The binder covers a mostly helical surface of its target, a CHAD domain-containing protein, where leucines, a valine and a tryptophan form a nonpolar strip bordered by charged side chains. It is a 90-residue minibinder that lays its first two helices against this strip.

Target sequence: MTEGTPMQSQHPTQLETVSRCLHHLIDLRAALAPFHITIHTLGERVQEPEGRRRLLTLWRLCQQRLDLLLDAAPRDRGWAVRLRLLRQEVEDNLLDEAYSPAALADLADGLDQACETLLLKVERDLREAVAEWKGKTTER

Starting binder sequence: SALTRRQRRLLASLLRSLALSDSPRMQEVYRDLLEIYRRFDADDDDDDDDDDDDDDDDDDDGYSPEQRALLRLADRLEAAVEDSAAARAR

In silico complex, binder last:
Amino acid sequence: MTEGTPMQSQHPTQLETVSRCLHHLIDLRAALAPFHITIHTLGERVQEPEGRRRLLTLWRLCQQRLDLLLDAAPRDRGWAVRLRLLRQEVEDNLLDEAYSPAALADLADGLDQACETLLLKVERDLREAVAEWKGKTTER
Amino acid sequence: SALTRRQRRLLASLLRSLALSDSPRMQEVYRDLLEIYRRFDADDDDDDDDDDDDDDDDDDDGYSPEQRALLRLADRLEAAVEDSAAARAR
């Protein structure tokens, strides 16, 4: 064992970091789907108190998953910066009542697209890291 | 060299995430993970025993047989991590 402390290294490997990002991203996308669909389904009704309460409930689940994903990520990545900006804009539109249905739908589309772009990057990084891991086990 | 406890936990987490996402872009990755698993954690059994796919209709109905096999492997890896002292005592 080269890790010293058996359970917890203070420095996660790249594979562990990518794996944690994938896990939280899958959870985030699952929470984001009903949020995204509800915004588009409600249309103008996002401005009604009941629609707004429903969106806030759905958003809190997304927010929890976003926080976990962003804590797992290297903090200087451009995609992490973009996700933080989108998170702030969604919160501003939901909490400060400065929302139009079209603007909120555009933000939800943007957040969904940012997550899809990130998923492709995480999948690529994971593919490379797992191939390297497999290569090492095949040689020895 | 055998997988560490940390690597086994990581492998289980990855297999579970991939099974639940069911992403077609990740098929190559899950096959590589299965190969890593078979080379290190299945070597004490020497064969496919017949832990076959007879269990594939559990009425959970959201999972294909392939997804179910991945989830079973993740469950076995997690159990082995919990019992790692017993698994290593030989």
């Amino acid at each position: 064992m080269t890790e010293g402390t058996p359970m917890q290294s203070q420095h996660p490997t790249q594979l562990e970091t990518v794996s944690r990002c994938l896990h939280h991203l899958i959870d985030l996308r699952a929470a984001l789907a009903p949020f995204h669909i509800t915004i588009h389904t409600l249309g103008e009704r996002v401005q009604e108190p009941e629609g707004r309460r429903r969106l806030l409930t759905l958003w809190r689940l997304c927010q929890q998953r976003l926080d976990l994903l962003l804590d797992a990520a290297p903090r200087d990545r451009g995609w992490a910066v973009r996700l933080r900006l989108l998170r702030q804009e969604v919160e501003d539109n939901l909490l400060d009542e400065a929302y139009s249905p079209a603007a909120l739908a555009d933000l939800a589309d943007g957040l969904d697209q940012a997550c899809e772009t990130l998923l492709l990057k995480v999948e690529r990084d994971l593919r490379e890291a797992v191939a390297e891991w497999k290569g090492k086990t095949t040689e020895r | 060299s055998a997988l560490t406890r940390r690597q086994r936990r990581l492998l289980a987490s990855l297999l579970r995430s991939l099974a639940l996402s069911d992403s077609p872009r990740m098929q190559e990755v899950y096959r590589d993970l299965l190969e890593i698993y078979r080379r290190f954690d299945a070597d004490d059994d020497d064969d496919d025993d017949d832990d076959d796919d007879d269990d594939d209709d559990d009425d959970d109905d959201g999972y294909s047989p392939e997804q179910r096999a991945l989830l079973r492997l993740a469950d076995r890896l997690e159990a082995a991590v919990e019992d790692s002292a017993a698994a290593r005592a030989r």

All structures and effects described here are predictions from a model, and none has been checked by experiment. Each mutant is made from the current lead, the best design up to that point, and compared with it. Residues belong to the binder unless marked as the target's.

## Mutant 1

Q: In the starting design, L20 in helix 1 has no steady partner, and F40 in helix 2 rests on target T137. What do L20->R and F40->L do?

A: They give a predicted gain, and both are carried forward. R20 lies against target I26 and forms a salt bridge with target D27, L40 still meets target T137, and R39 picks up target T138. The new charge pair is a likely contributor, though neither mutation is tested alone.

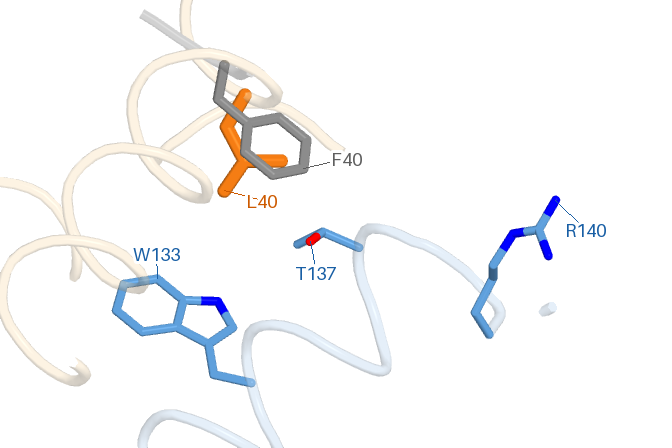
F40->L beside target W133, T137 and R140, with the old side chain gray, the new one orange and target residues blue. Here and below, any dashes link polar atoms that lie close in one sampled model; the text counts only contacts that most of the models share.

## Mutant 2

Q: R6 pairs with target E16, L14 sits among target L15, S19 and L126, and L33 touches target V130. How do R6->H, L14->P and L33->G fare?

A: The mutant is predicted to bind far worse. The model cannot place it reliably. Proline in helix 1 and glycine in helix 2 probably destabilize both helices while removing nonpolar contact.

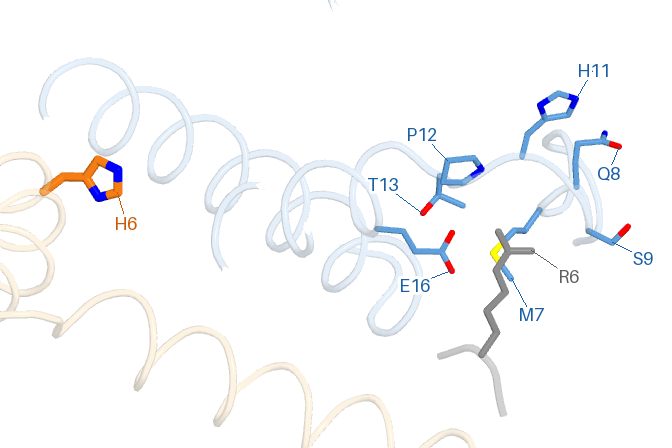
R6->H near target H11 and E16, overlaid on the current lead's pose.

## Mutant 3

Q: In helix 1, S13 hydrogen-bonds to target S19, and S17 touches target L22. What follows from S13->H and S17->F?

A: A large predicted loss follows, with no dependable binding arrangement. Two rings replace two small side chains and may not fit where the helix runs close to the target.

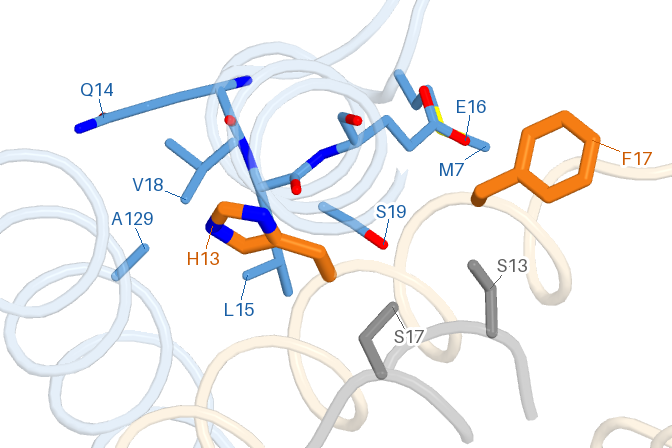
S13->H and S17->F near target L15, V18 and S19, overlaid on the current lead's pose.

## Mutant 4

Q: R20 pairs with target D27. Early in helix 2, R25 pairs with target E123, and M26 lies against target E123 and L126. What happens with R20->Y, R25->Q and M26->F?

A: The calculation strongly disfavors the set and leaves its position uncertain. Losing both salt bridges could be responsible, as could exchanging flexible methionine for a rigid ring.

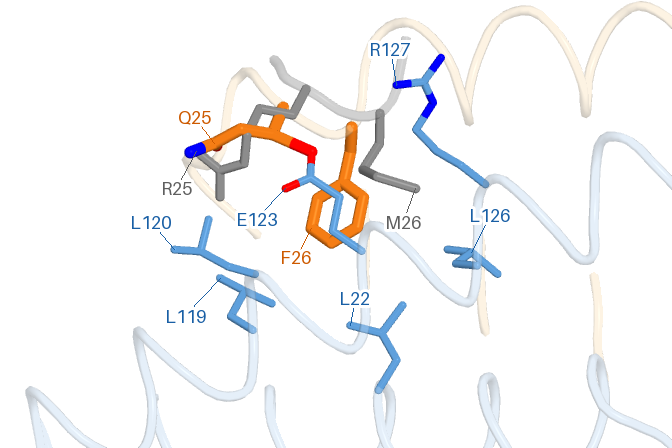
R25->Q and M26->F with target L120, E123 and L126.

## Mutant 5

Q: Q7 in helix 1 touches target W133, while V29 in helix 2 nestles among target L126, R127 and V130. What is expected of Q7->M with V29->D?

A: The pair is predicted to impair binding severely, and no trustworthy complex emerges. Burying aspartate at a largely nonpolar site would cost its charge the surrounding water, although Q7->M may also contribute.

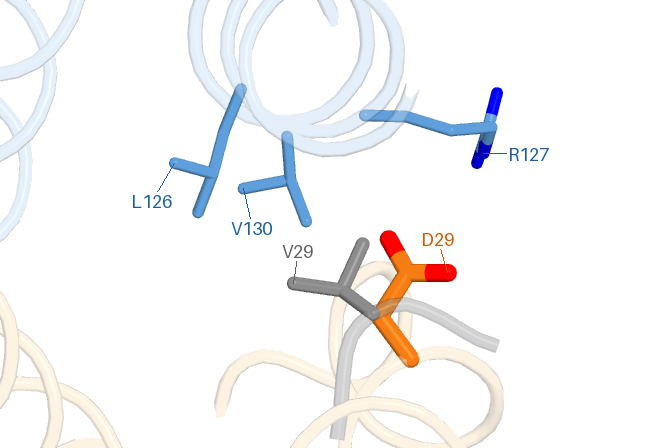
V29->D with target L126, R127 and V130, overlaid on the current lead's pose.

## Mutant 6

Q: Suppose Q7->M, beside target W133, comes instead with E28->V, at a helix 2 position that only grazes target R127. What results?

A: The result is a large predicted loss. The binder docks differently, with M7 against target I37 and H40 and V28 lacking a steady partner. Glutamine 7 may help specify the original placement, but its replacement is again not isolated.

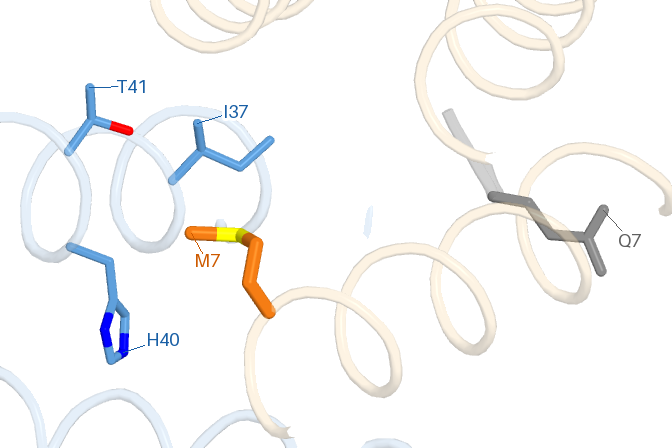
Q7->M with target I37, H40 and T41, the earlier binder overlaid on the mutant's pose.

## Mutant 7

Q: Along helix 1, Q7 meets target W133, S13 meets target S19, and R20 meets target I26 and D27. How do Q7->W, S13->N and R20->H affect the design?

A: It is predicted to bind much worse. In an altered pose, W7 lies on target H40 and T41, N13 hydrogen-bonds to target D112, and H20 just brushes target I26 and E123. Changing contacts all along one helix probably undoes its alignment with the target.

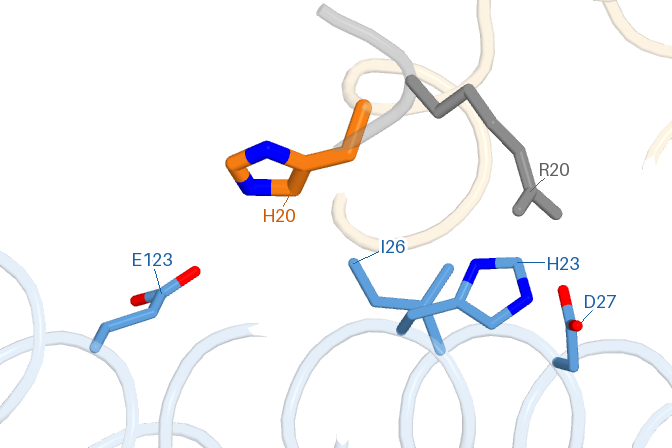
R20->H with target H23, I26, D27 and E123.

## Mutant 8

Q: L11 makes no lasting contact, and S21, further along helix 1, touches target I26. What comes of L11->M and S21->V?

A: They are predicted to improve binding, and both enter the current lead. M11 reaches target W133, as L3 now does, and V21 meets target L119. Flexible methionine suits an aromatic face and valine adds nonpolar surface, so either could explain the gain.

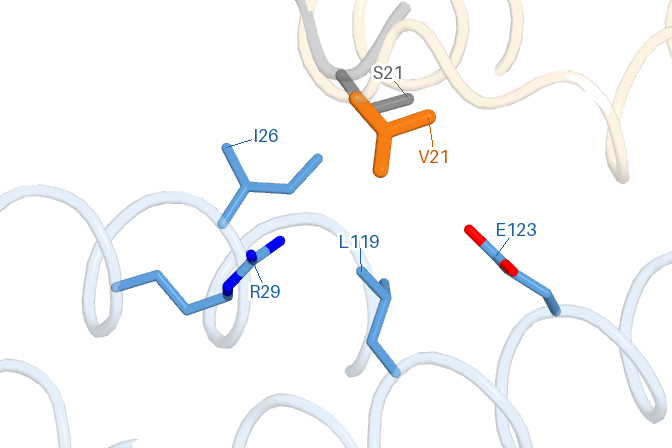
S21->V with target I26, R29, L119 and E123.

## Mutant 9

Q: L10 in helix 1 rests on target L15 and E16. R39 in helix 2 touches target T137 and hydrogen-bonds to target T138. What do L10->F and R39->E bring?

A: They bring a large predicted loss. F10 touches target H11, L15, S19 and W133, but L3 leaves target W133, and R6 loses its hydrogen bonds to the target backbone. E39 touches target T138 without the hydrogen bond. The ring may displace its neighbors, and the glutamate may be repelled by target E139.

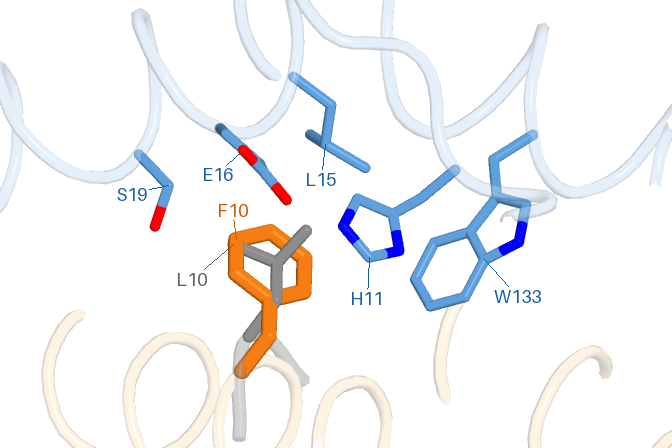
L10->F among target H11, L15, E16, S19 and W133.

## Mutant 10

Q: D32 and E35 in helix 2 both touch target K134, D32 through a salt bridge, while loop residue D43 has no regular partner. How does the design respond to D32->N, E35->K and D43->Y?

A: Predicted binding falls sharply, and the binder has no clear placement. Neutralizing one acid and making the other positive probably turns a welcoming site for the target lysine into a repulsive one.

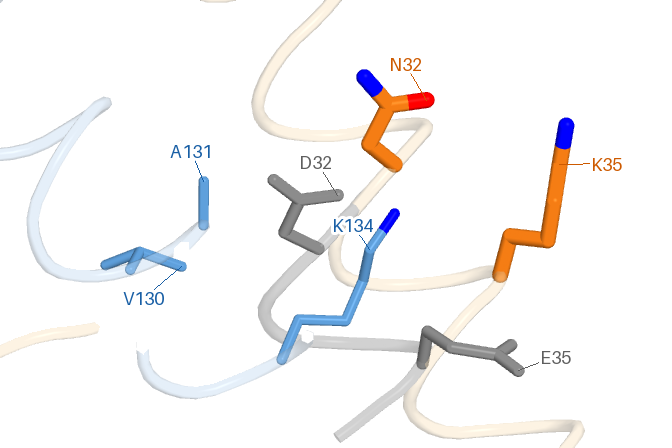
D32->N and E35->K near target V130 and K134, overlaid on the current lead's pose.

## Mutant 11

Q: R6 and R20 form salt bridges with target E16 and D27 respectively, and L33 lies on target V130 and W133. What is the effect of R6->V, R20->L and L33->F?

A: This combination is heavily disfavored by the calculation, which settles on no reliable pose. Valine and leucine cannot supply the arginines' polar interactions, and phenylalanine may crowd the target tryptophan.

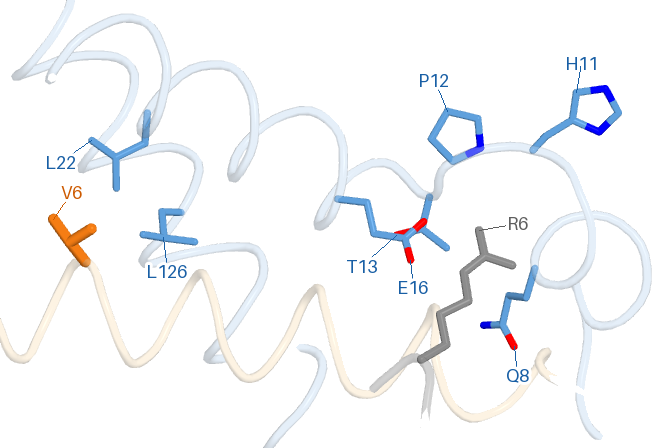
R6->V near target H11 and E16, overlaid on the current lead's pose.

## Mutant 12

Q: Besides pairing with target E16, R6 hydrogen-bonds to the backbone of target S9 and H11. L40 touches target T137. What about R6->Y with L40->Y?

A: Predicted binding is about the same, so the current lead stays. Y6 lies against target E16 and hydrogen-bonds to it, Y40 keeps target T137, and L3 loses target W133. Tyrosine's hydroxyl and ring may compensate for the missing salt bridge.

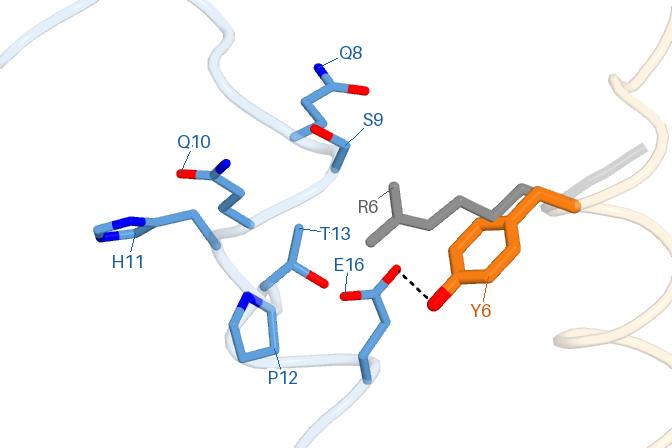
R6->Y with target S9, H11 and E16.

## Mutant 13

Q: In helix 2, L33 covers target V130 and W133, and E35 adjoins target K134. Where do L33->E and E35->K leave the design?

A: It is predicted to bind far worse, with no convincing complex. The likely costs are a charge on a nonpolar patch and a lysine beside another lysine.

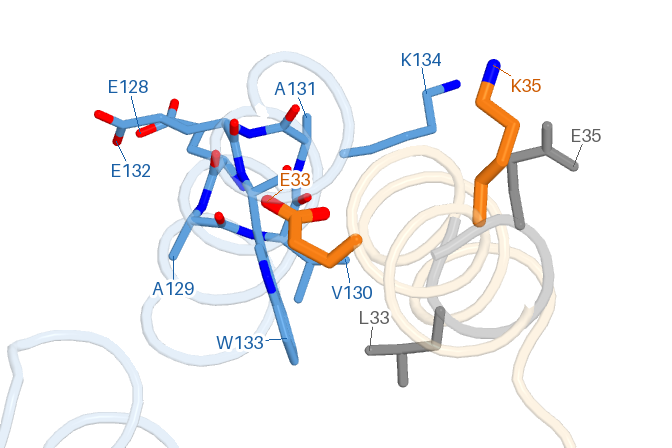
L33->E and E35->K near target V130, W133 and K134, overlaid on the current lead's pose.

## Mutant 14

Q: S17 faces target L22, and L40 faces target T137. How do S17->K and L40->T compare with the current lead?

A: They produce a large predicted loss, and the binder's position is unresolved. A long, charged lysine may fit poorly against the target leucine, though this mutant alone cannot clear threonine of a role.

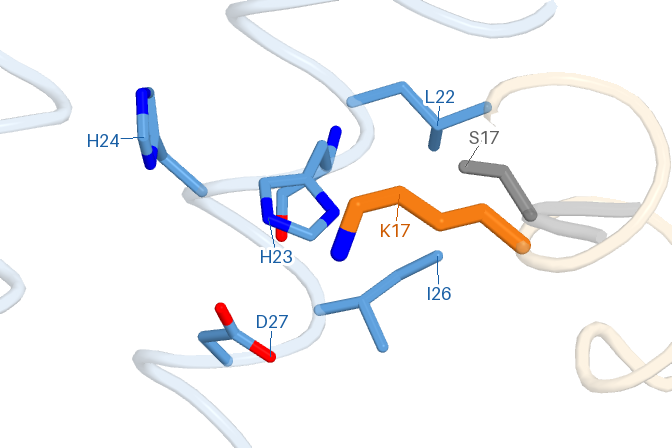
S17->K near target L22, H23 and I26, overlaid on the current lead's pose.

## Mutant 15

Q: Take the same positions, facing target L22 and T137, plus D83 in helix 4, which has no steady target contact. What do S17->A, L40->T and D83->A do?

A: The mutant is predicted to bind better, and all three mutations are kept. A17 fits against target L22 and H23, T40 only skims target T137, and A83 remains without a partner. S13 gains hydrogen bonds to target S19 and H23, while L3 loses target W133 and S23 loses its bond to target E123. Small, helix-favoring alanine may let helix 1 seat more snugly. Since threonine 40 is tolerated here, lysine was probably the trouble in mutant 14.

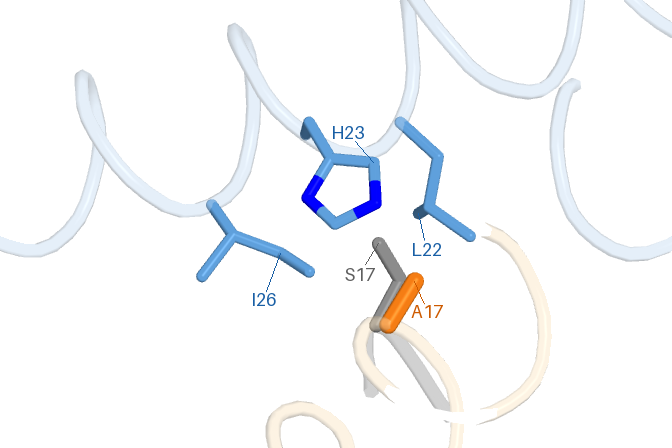
S17->A with target L22, H23 and I26.

## Mutant 16

Q: R6 and R25 pair with target E16 and E123 respectively, and M26 rests on target E123 and L126. What follows from R6->N, R25->H and M26->Q?

A: The calculation strongly disfavors them. N6 and Q26 hold no steady contacts, and H25 hydrogen-bonds to target R127. That bond probably cannot repay the lost salt bridges and methionine packing.

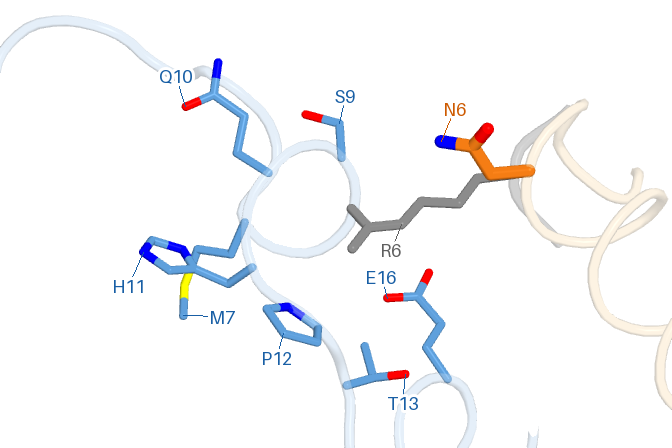
R6->N with target S9, H11 and E16.

## Mutant 17

Q: M11 lies on target W133. E35 touches target K134 and sits near the like charge of target E139. What happens with M11->K and E35->L?

A: Together they are predicted to impair binding greatly, leaving no well-defined pose. Any relief of repulsion seems outweighed by losing methionine from the tryptophan, the acid from beside the target lysine, or both.

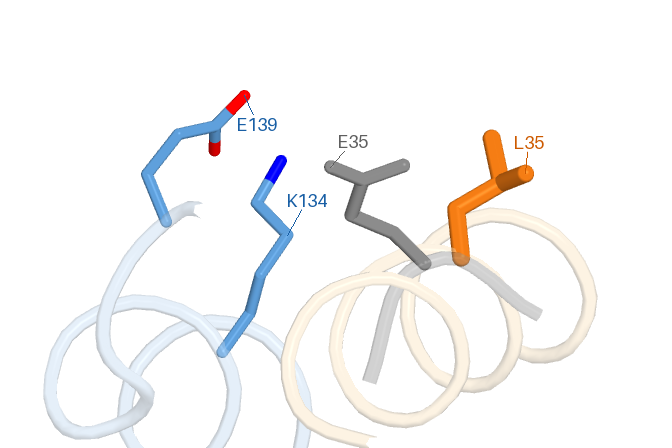
E35->L with target K134 and E139, overlaid on the current lead's pose.

## Mutant 18

Q: R20 pairs with target D27, R39 pairs with target E139 and bonds to the nearby target backbone, and loop residue D44 has no steady partner. How do R20->E, R39->N and D44->G fare?

A: Predicted binding is essentially unchanged, and the mutations are not kept. E20 still lies on target I26, while N39 only grazes target T137 and T138. S23 regains its bond to target E123, and T40 settles on target T137. The contacts do not fully explain why losing both salt bridges costs so little.

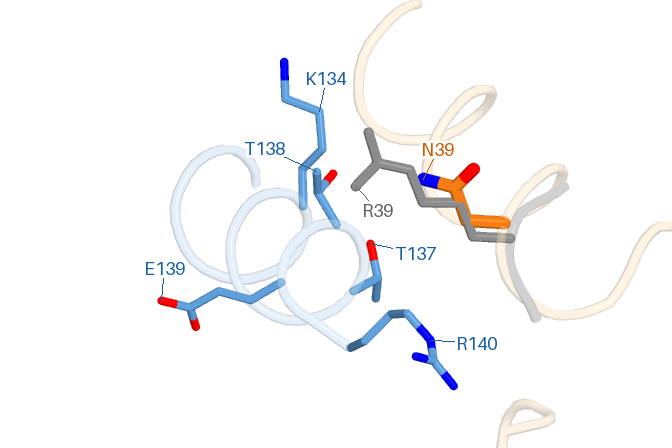
R39->N with target K134, T137, T138 and E139.

## What the predictions favor

The best design is mutant 15, predicted to bind far better than the start. It carries L11->M, S17->A, L20->R, S21->V, F40->T and D83->A.

Its sequence: SALTRRQRRLMASLLRALARVDSPRMQEVYRDLLEIYRRTDADDDDDDDDDDDDDDDDDDDGYSPEQRALLRLADRLEAAVEASAAARAR

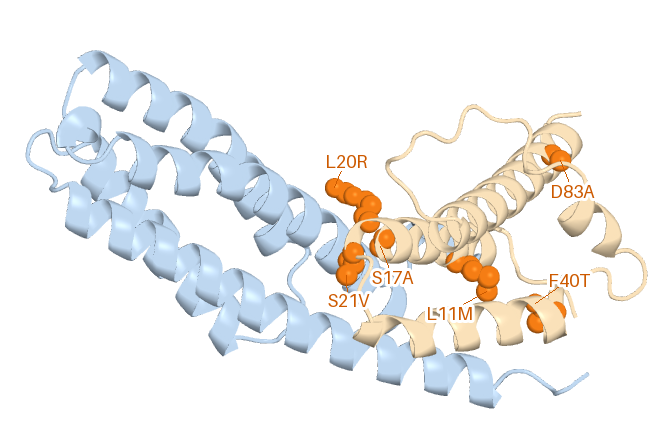
The whole final complex, target pale blue and binder pale orange, with side chains that differ from the start as orange spheres.

Because the mutations came in groups, preferences at single positions are inferences. The predictions favor a nonpolar center: L10 and L14 on target L15, M11 beside Q7 on target W133, V21 on target I26, and M26, V29, L33 and I36 along target L126, V130 and W133. They also favor small residues at 13 and 17, with serine bonding to target S19 and H23 and alanine against target L22.

Around this center, they favor R25 opposite target E123, acids at 32 and 35 beside target K134, and a residue at 6 that can reach and bond to target E16, such as arginine or tyrosine. The salt bridges at 20 and 39 appear dispensable, and position 40 accepts varied side chains.

The changes to avoid, on these predictions, are charges at 11, 29 or 33, bulky residues at 13 and 17, lysine at 35, and proline or glycine in the contacting helices. Replacing Q7, or putting phenylalanine at 10, 26 or 33, also appears only in mutants with large predicted losses.